The surface covered by the binder was a largely helical patch, with small and aromatic residues in the middle and charged ones at the rim. It belonged to a barstar (barnase inhibitor) domain-containing protein from Streptomyces, and the 63-residue minibinder lay against it mainly through its second helix. All structures and binding effects here were model predictions, and experiments might show otherwise.

Target sequence, possibly a single domain of the protein: MRSRQDFWEDFKKYPGIFVARVNFESVTGFLSGYDVATAGDLLNGFQEWLATELGFGRNLNWVALVLNFAFPEGRPTEPWSPEDDQHAVDQLLKLLDEYFGSLAGGPKTDGEPQPAPQSSRTGPPRS

Starting binder, the first baseline: DEREELKRVLDAAYPAAKKAFEEVKDDILANSKGDPTESDYNKLYYYYGTYQGVAAARRLVNR

The first mutant was Asn42Leu, in the binder's second helix, where the asparagine rested against target Glu25. Predicted effect on affinity: detrimental. The mutant could not be placed on the target with confidence, so its contacts were unknown. A hydrocarbon side chain was probably a poor substitute for a polar amide beside a carboxylate.

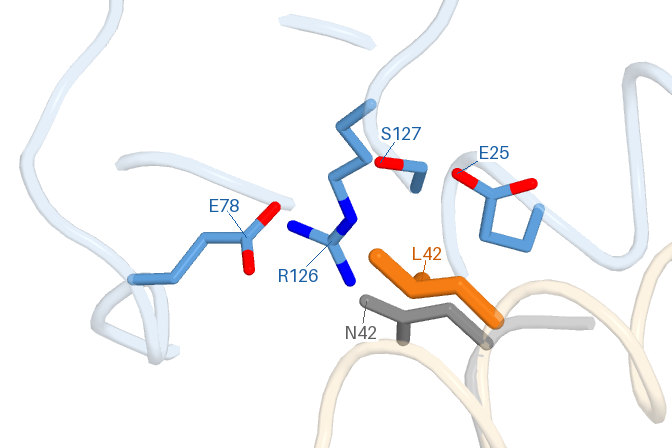
Asn42Leu laid onto the baseline pose near target Glu25 and Glu78, with the old side chain gray, the new one orange and target residues blue. Each close-up shows one of several predicted models, with close polar atoms joined by dashes; a bond that most other predictions lack is treated as absent in the text.

Tyr46Ser/Thr50Ser shortened side chains a helical turn apart. Binder Tyr46 lay over target Thr28 and Gly29, while binder Thr50 pressed against Gly29 and hydrogen-bonded to its backbone. The computed effect on binding was unfavorable. No reliable pose emerged. Glycine leaves room for a partner's side chains to approach closely, and serines may have left that space unfilled, though neither replacement could be blamed individually.

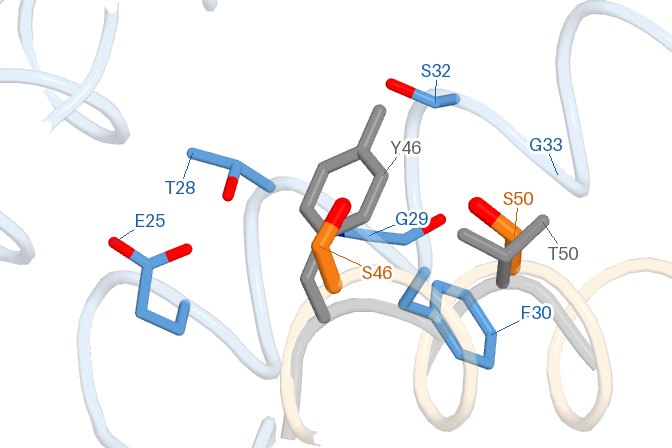
Tyr46Ser/Thr50Ser laid onto the baseline pose, with target Thr28, Gly29 and Phe30.

In Tyr45Gln/Gln52Met, the original binder tyrosine leaned on target Arg21 and hydrogen-bonded to it, and the glutamine touched target Phe30. Carrying both replacements, the binder was predicted to interact more weakly than the baseline. Its position on the target was uncertain. Losing the aromatic ring beside the arginine was a possible cause, but this mutant alone could not separate the two changes.

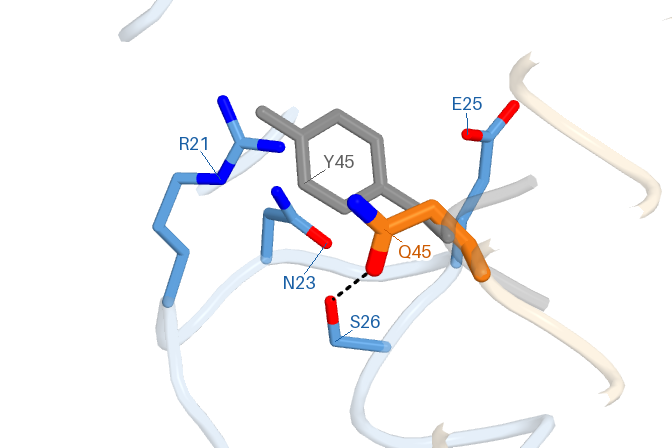
Tyr45Gln beside target Arg21, Asn23, Glu25 and Ser26.

Gln52Met was then made alone, replacing the binder glutamine that lay against target Phe30. Predicted affinity was essentially preserved. Methionine, similarly long and flexible, touched the same ring, so the amide appeared dispensable. This pointed to Tyr45Gln as the likelier liability in the preceding pair. The baseline kept Gln52.

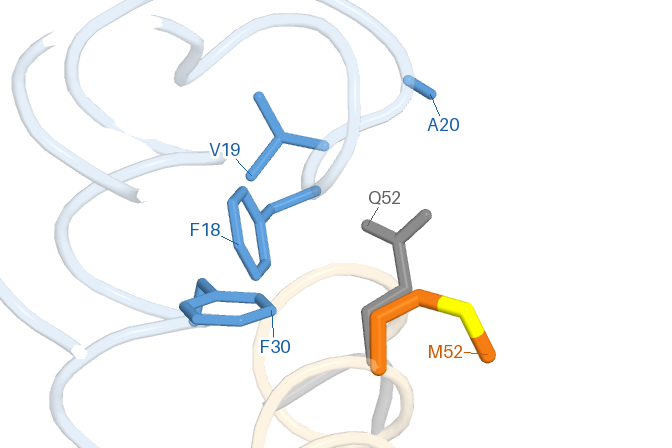
Gln52Met near target Phe18, Val19, Ala20 and Phe30.

Ser39Ala/Asn42Asp altered the early part of the second helix. Binder Ser39 hydrogen-bonded to the backbone of Ser127, the target's last residue, and binder Asn42 met target Glu25. The change hurt predicted binding. With no trustworthy pose, the reason could only be inferred: aspartate would put a negative charge beside Glu25, and alanine could not keep the serine's hydrogen bond.

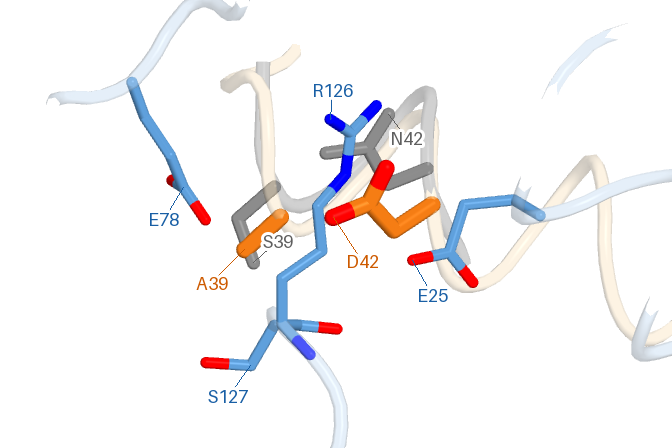
Ser39Ala/Asn42Asp laid onto the baseline pose, near target Glu25, Glu78 and Ser127.

Tyr45Arg/Thr50Ala replaced the binder tyrosine that engaged target Arg21 and the threonine that sat on target Gly29. Expected effect on affinity: detrimental. The modelled arrangement was too uncertain to yield contacts. The new arginine could have been repelled by Arg21, while alanine lacked the hydroxyl to reach the Gly29 backbone. Either might have been enough.

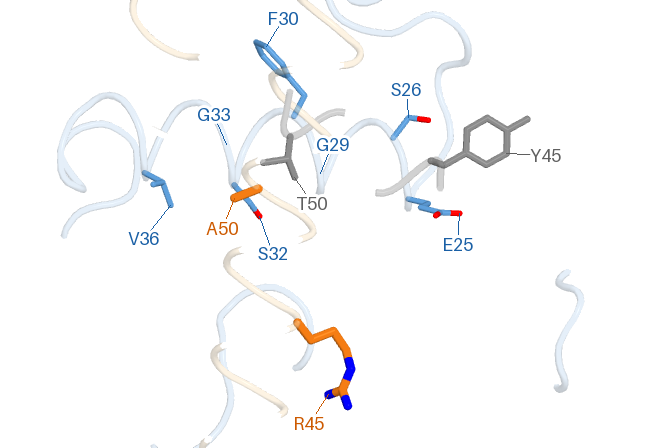
Tyr45Arg/Thr50Ala with target Glu25, Ser26, Gly29 and Phe30.

Tyr46Arg exchanged the binder ring covering target Thr28 and Gly29 for a long, charged side chain. Its effect on binding was computed to be unfavorable. Again no dependable pose was found. Taken with the earlier serine-containing mutant, this suggested that a broad, flat ring suited this stretch of target helix better than a small or flexible polar group.

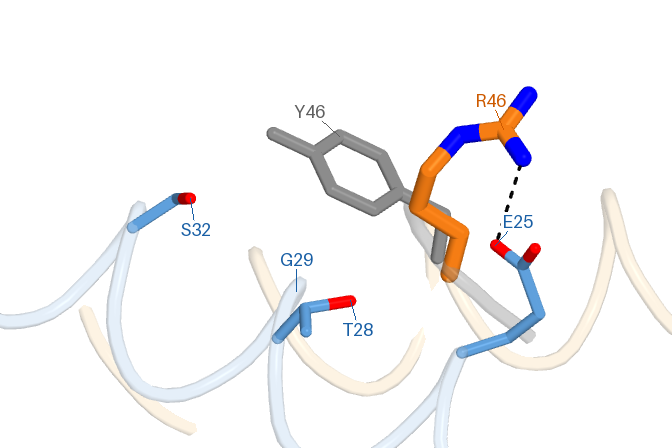
Tyr46Arg near target Glu25, Thr28, Gly29 and Ser32.

Tyr45Thr/Gln52Val introduced beta-branched residues where the binder had contacted target Arg21 and Phe30, respectively. With these, the modelled interaction was weaker than that of the baseline. The mutant had no well-defined placement. Shorter side chains may have failed to reach their partners, and branching next to the backbone also tends to destabilize a helix.

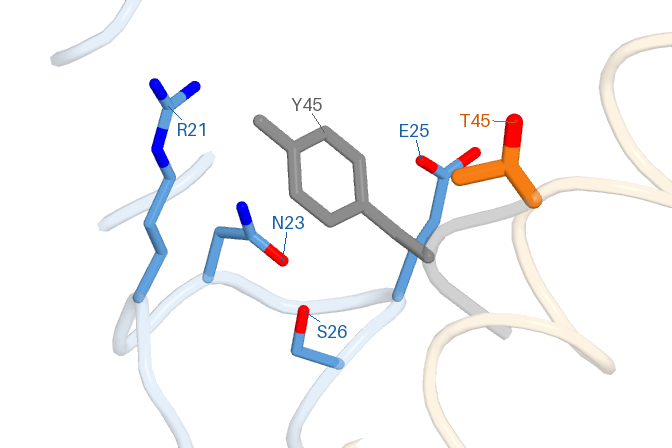
Tyr45Thr near target Arg21, Asn23, Glu25 and Ser26.

Ser39Glu replaced the binder serine that hydrogen-bonded to the backbone of target Ser127. Predicted affinity held about level. The glutamate made no persistent contact with the target, so the bond to this probably mobile tail seemed to matter little. That made Asn42Asp the more plausible problem in the earlier pair, although it was never tested alone. The baseline still remained the starting design.

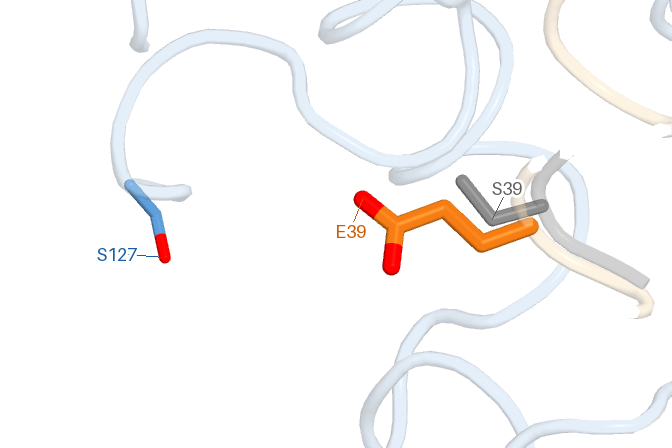
Ser39Glu beside target Ser127.

Ala56Tyr placed a large ring late in the second helix, where the binder alanine touched target Phe30 and Tyr34. The change helped predicted binding. Tyrosine kept those partners and also reached target Phe7 and Phe18, although neighboring binder Ala57 lost its contact with Tyr34. The ring apparently filled an aromatic pocket that a methyl group had left mostly empty. This mutant became the baseline.

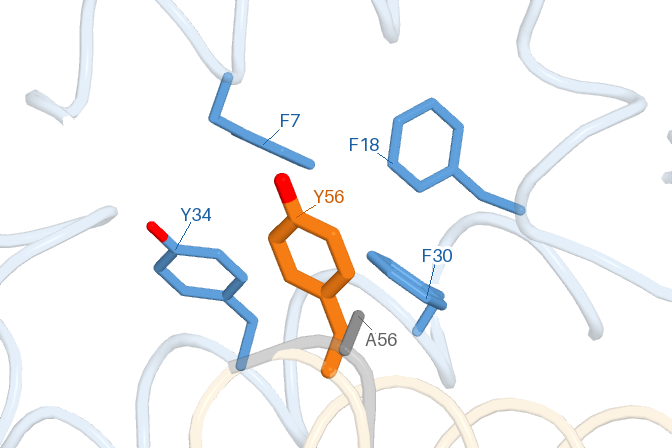
Ala56Tyr among target Phe7, Phe18, Phe30 and Tyr34.

Tyr45Asp/Leu60Glu added acidic residues at separate sites along the same helix. Binder Tyr45 had been bonded to target Arg21, and binder Leu60 lay against target Tyr34. Modelled effect on affinity: beneficial. Asp45 formed a salt bridge with Arg21 and a hydrogen bond to target Asn23, while Glu60 met target Met1 and Arg2. Binder Tyr56 also gained a hydrogen bond to Arg2, and Ala57 returned to Tyr34.

Both carboxylates sat near arginines, so complementary charge was a reasonable explanation, though the credit could not be divided. Position 45 evidently did not require a ring: aspartate offered Arg21 a negative charge that glutamine, arginine and threonine had not. Both replacements entered the baseline.

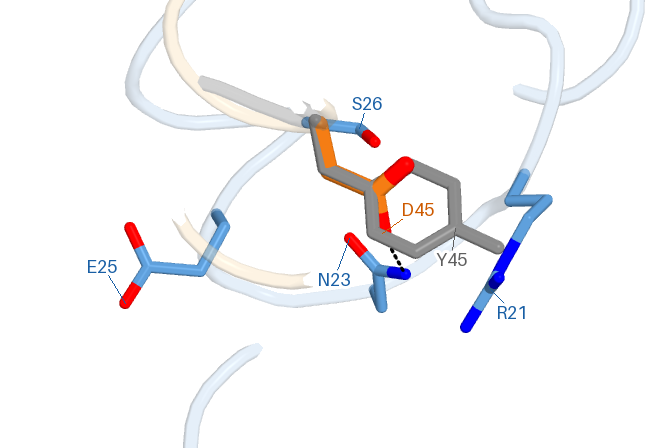
Tyr45Asp with target Arg21, Asn23, Glu25 and Ser26.

Val54Gln/Tyr56His changed the nonpolar center of the interface. Binder Val54 rested on target Gly33 and Ala37, and binder Tyr56 occupied the aromatic pocket while bonding to target Arg2. The predicted effect on binding was strongly unfavorable. Both new side chains kept the old packing partners, but the bond to Arg2 disappeared, as did the backbone hydrogen bond between binder Gly49 and target Phe30. Binder Val9, in the first helix, lost touch with target Ala37 and Ala39, while binder Asp45 picked up target Ser26.

Burying more polar groups on this surface may have been costly and shifted the fit of the helices. The share due to each replacement was unresolved, and neither was kept.

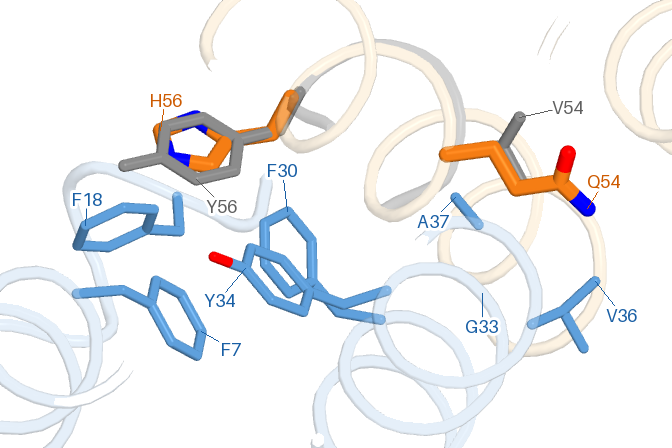
Val54Gln/Tyr56His with target Phe7, Phe18, Phe30, Gly33, Tyr34 and Ala37.

Glu38Tyr lay near the start of the second helix, where the binder glutamate touched Pro79 in a target loop. Carrying it, the binder formed a stronger predicted interaction than the baseline. Tyrosine lay against target Glu78 and Pro79 and hydrogen-bonded to the backbone of Trp80, and binder Asp45 gained contact with target Ser26. Aromatic rings pack well on proline, and removing a negative charge near Glu78 may have helped too. The replacement joined the baseline.

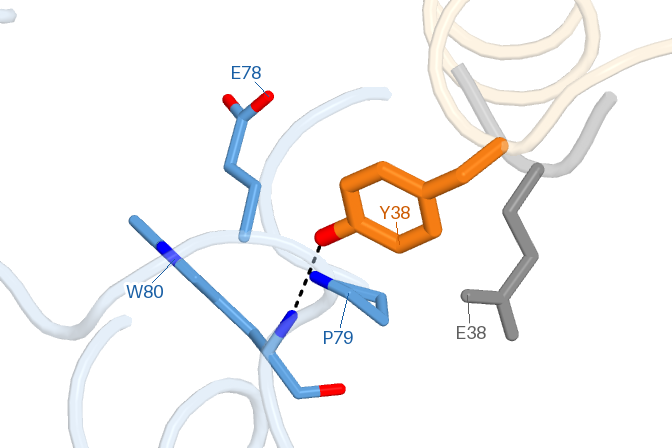
Glu38Tyr beside target Glu78, Pro79 and Trp80.

Asp45Ser replaced the binder aspartate that paired with target Arg21, hydrogen-bonded to Asn23 and touched Ser26. With this replacement, predicted affinity slipped. Serine only grazed target Asn23, Glu25 and Ser26, the salt bridge was gone, and binder Val9 lost contact with target Ala37. As a single replacement, it supported a contribution from the carboxylate that a short, neutral side chain could not supply. Asp45 stayed.

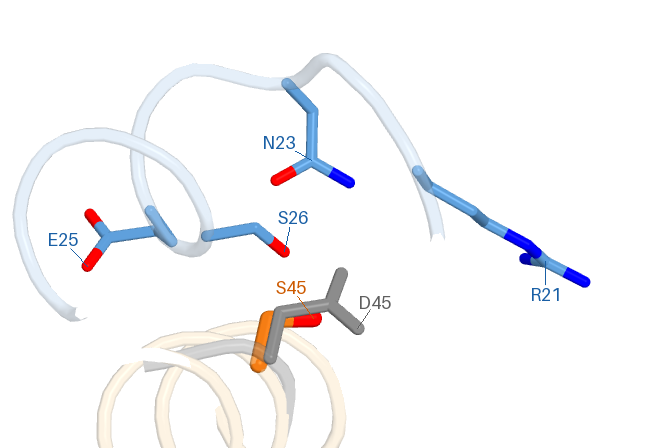
Asp45Ser near target Arg21, Asn23, Glu25 and Ser26.

Ala57Ile enlarged a binder residue that, in the current baseline, touched only target Tyr34. The change improved computed binding. Isoleucine spanned target Tyr34, Ala37 and Thr38, probably burying more nonpolar surface along that helix. Binder Tyr56 lost its hydrogen bond to target Arg2 and binder Val61 moved off target Met1, so those contacts appeared expendable. Ile57 was carried forward.

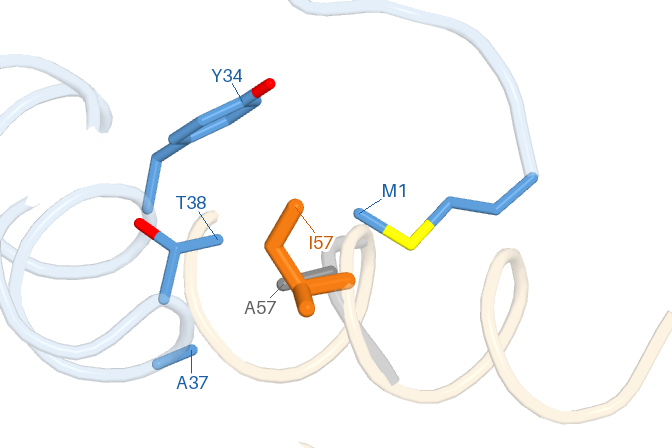
Ala57Ile with target Met1, Tyr34, Ala37 and Thr38.

Arg63Gln removed a positive charge from the binder's C-terminal residue, which had no lasting contact with the target. Effect on affinity: essentially none expected. Glutamine also stayed clear of the target, consistent with a position outside the interface. The baseline kept Arg63.

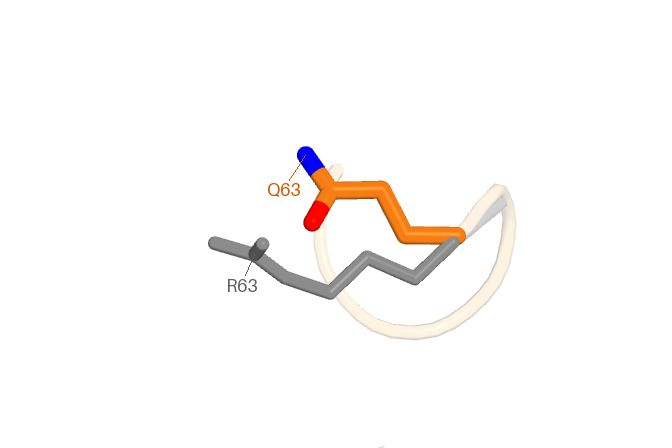
Arg63Gln, with no target residue close enough to be drawn.

The best design overall was therefore Glu38Tyr/Tyr45Asp/Ala56Tyr/Ala57Ile/Leu60Glu. It was predicted to bind far better than the starting design, and its interface was modelled with confidence.

Final binder: DEREELKRVLDAAYPAAKKAFEEVKDDILANSKGDPTYSDYNKLDYYYGTYQGVAYIRREVNR

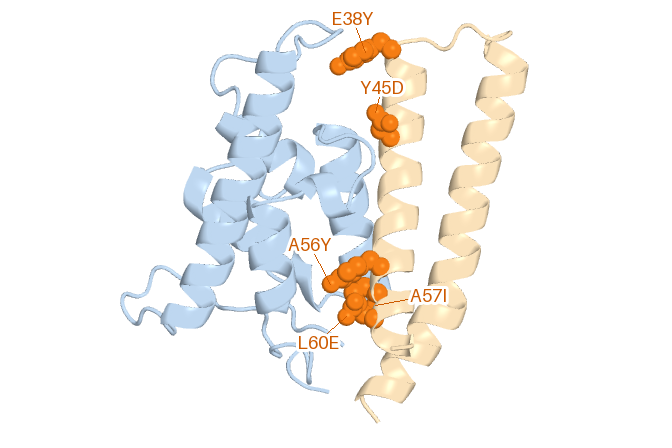
The final complex, with the target pale blue, the binder pale orange and side chains that differ from the start shown as orange spheres.

The predictions favored a binder helix with a close-fitting, nonpolar center. Position 56 called for a large aromatic side chain among target Phe7, Phe18, Phe30 and Tyr34, and position 57 for a bulky aliphatic one over Tyr34, Ala37 and Thr38. Binder Tyr46, Gly49, Thr50 and Val54 fitted against the target helix from Thr28 to Ala37, with Gly49 and Thr50 supplying hydrogen bonds to its backbone. From the first helix, binder Leu6 covered target Met1 and Thr38, and Val9 and Leu10 covered Ala37.

At the rim, the predictions favored aspartate at binder position 45 for target Arg21 and Asn23, tyrosine at 38 for the Glu78 to Trp80 loop, and the neutral Asn42 beside Glu25. Glu60 suited target Arg2, although it was never assessed alone. Positions 39 and 63 tolerated change, and 52 accepted methionine. The replacements to avoid were leucine at 42, arginine at 46 and serine at 45. Paired replacements also argued, less directly, against like charges facing Arg21 or Glu25, smaller side chains over Gly29, and more polar residues at 54 and 56.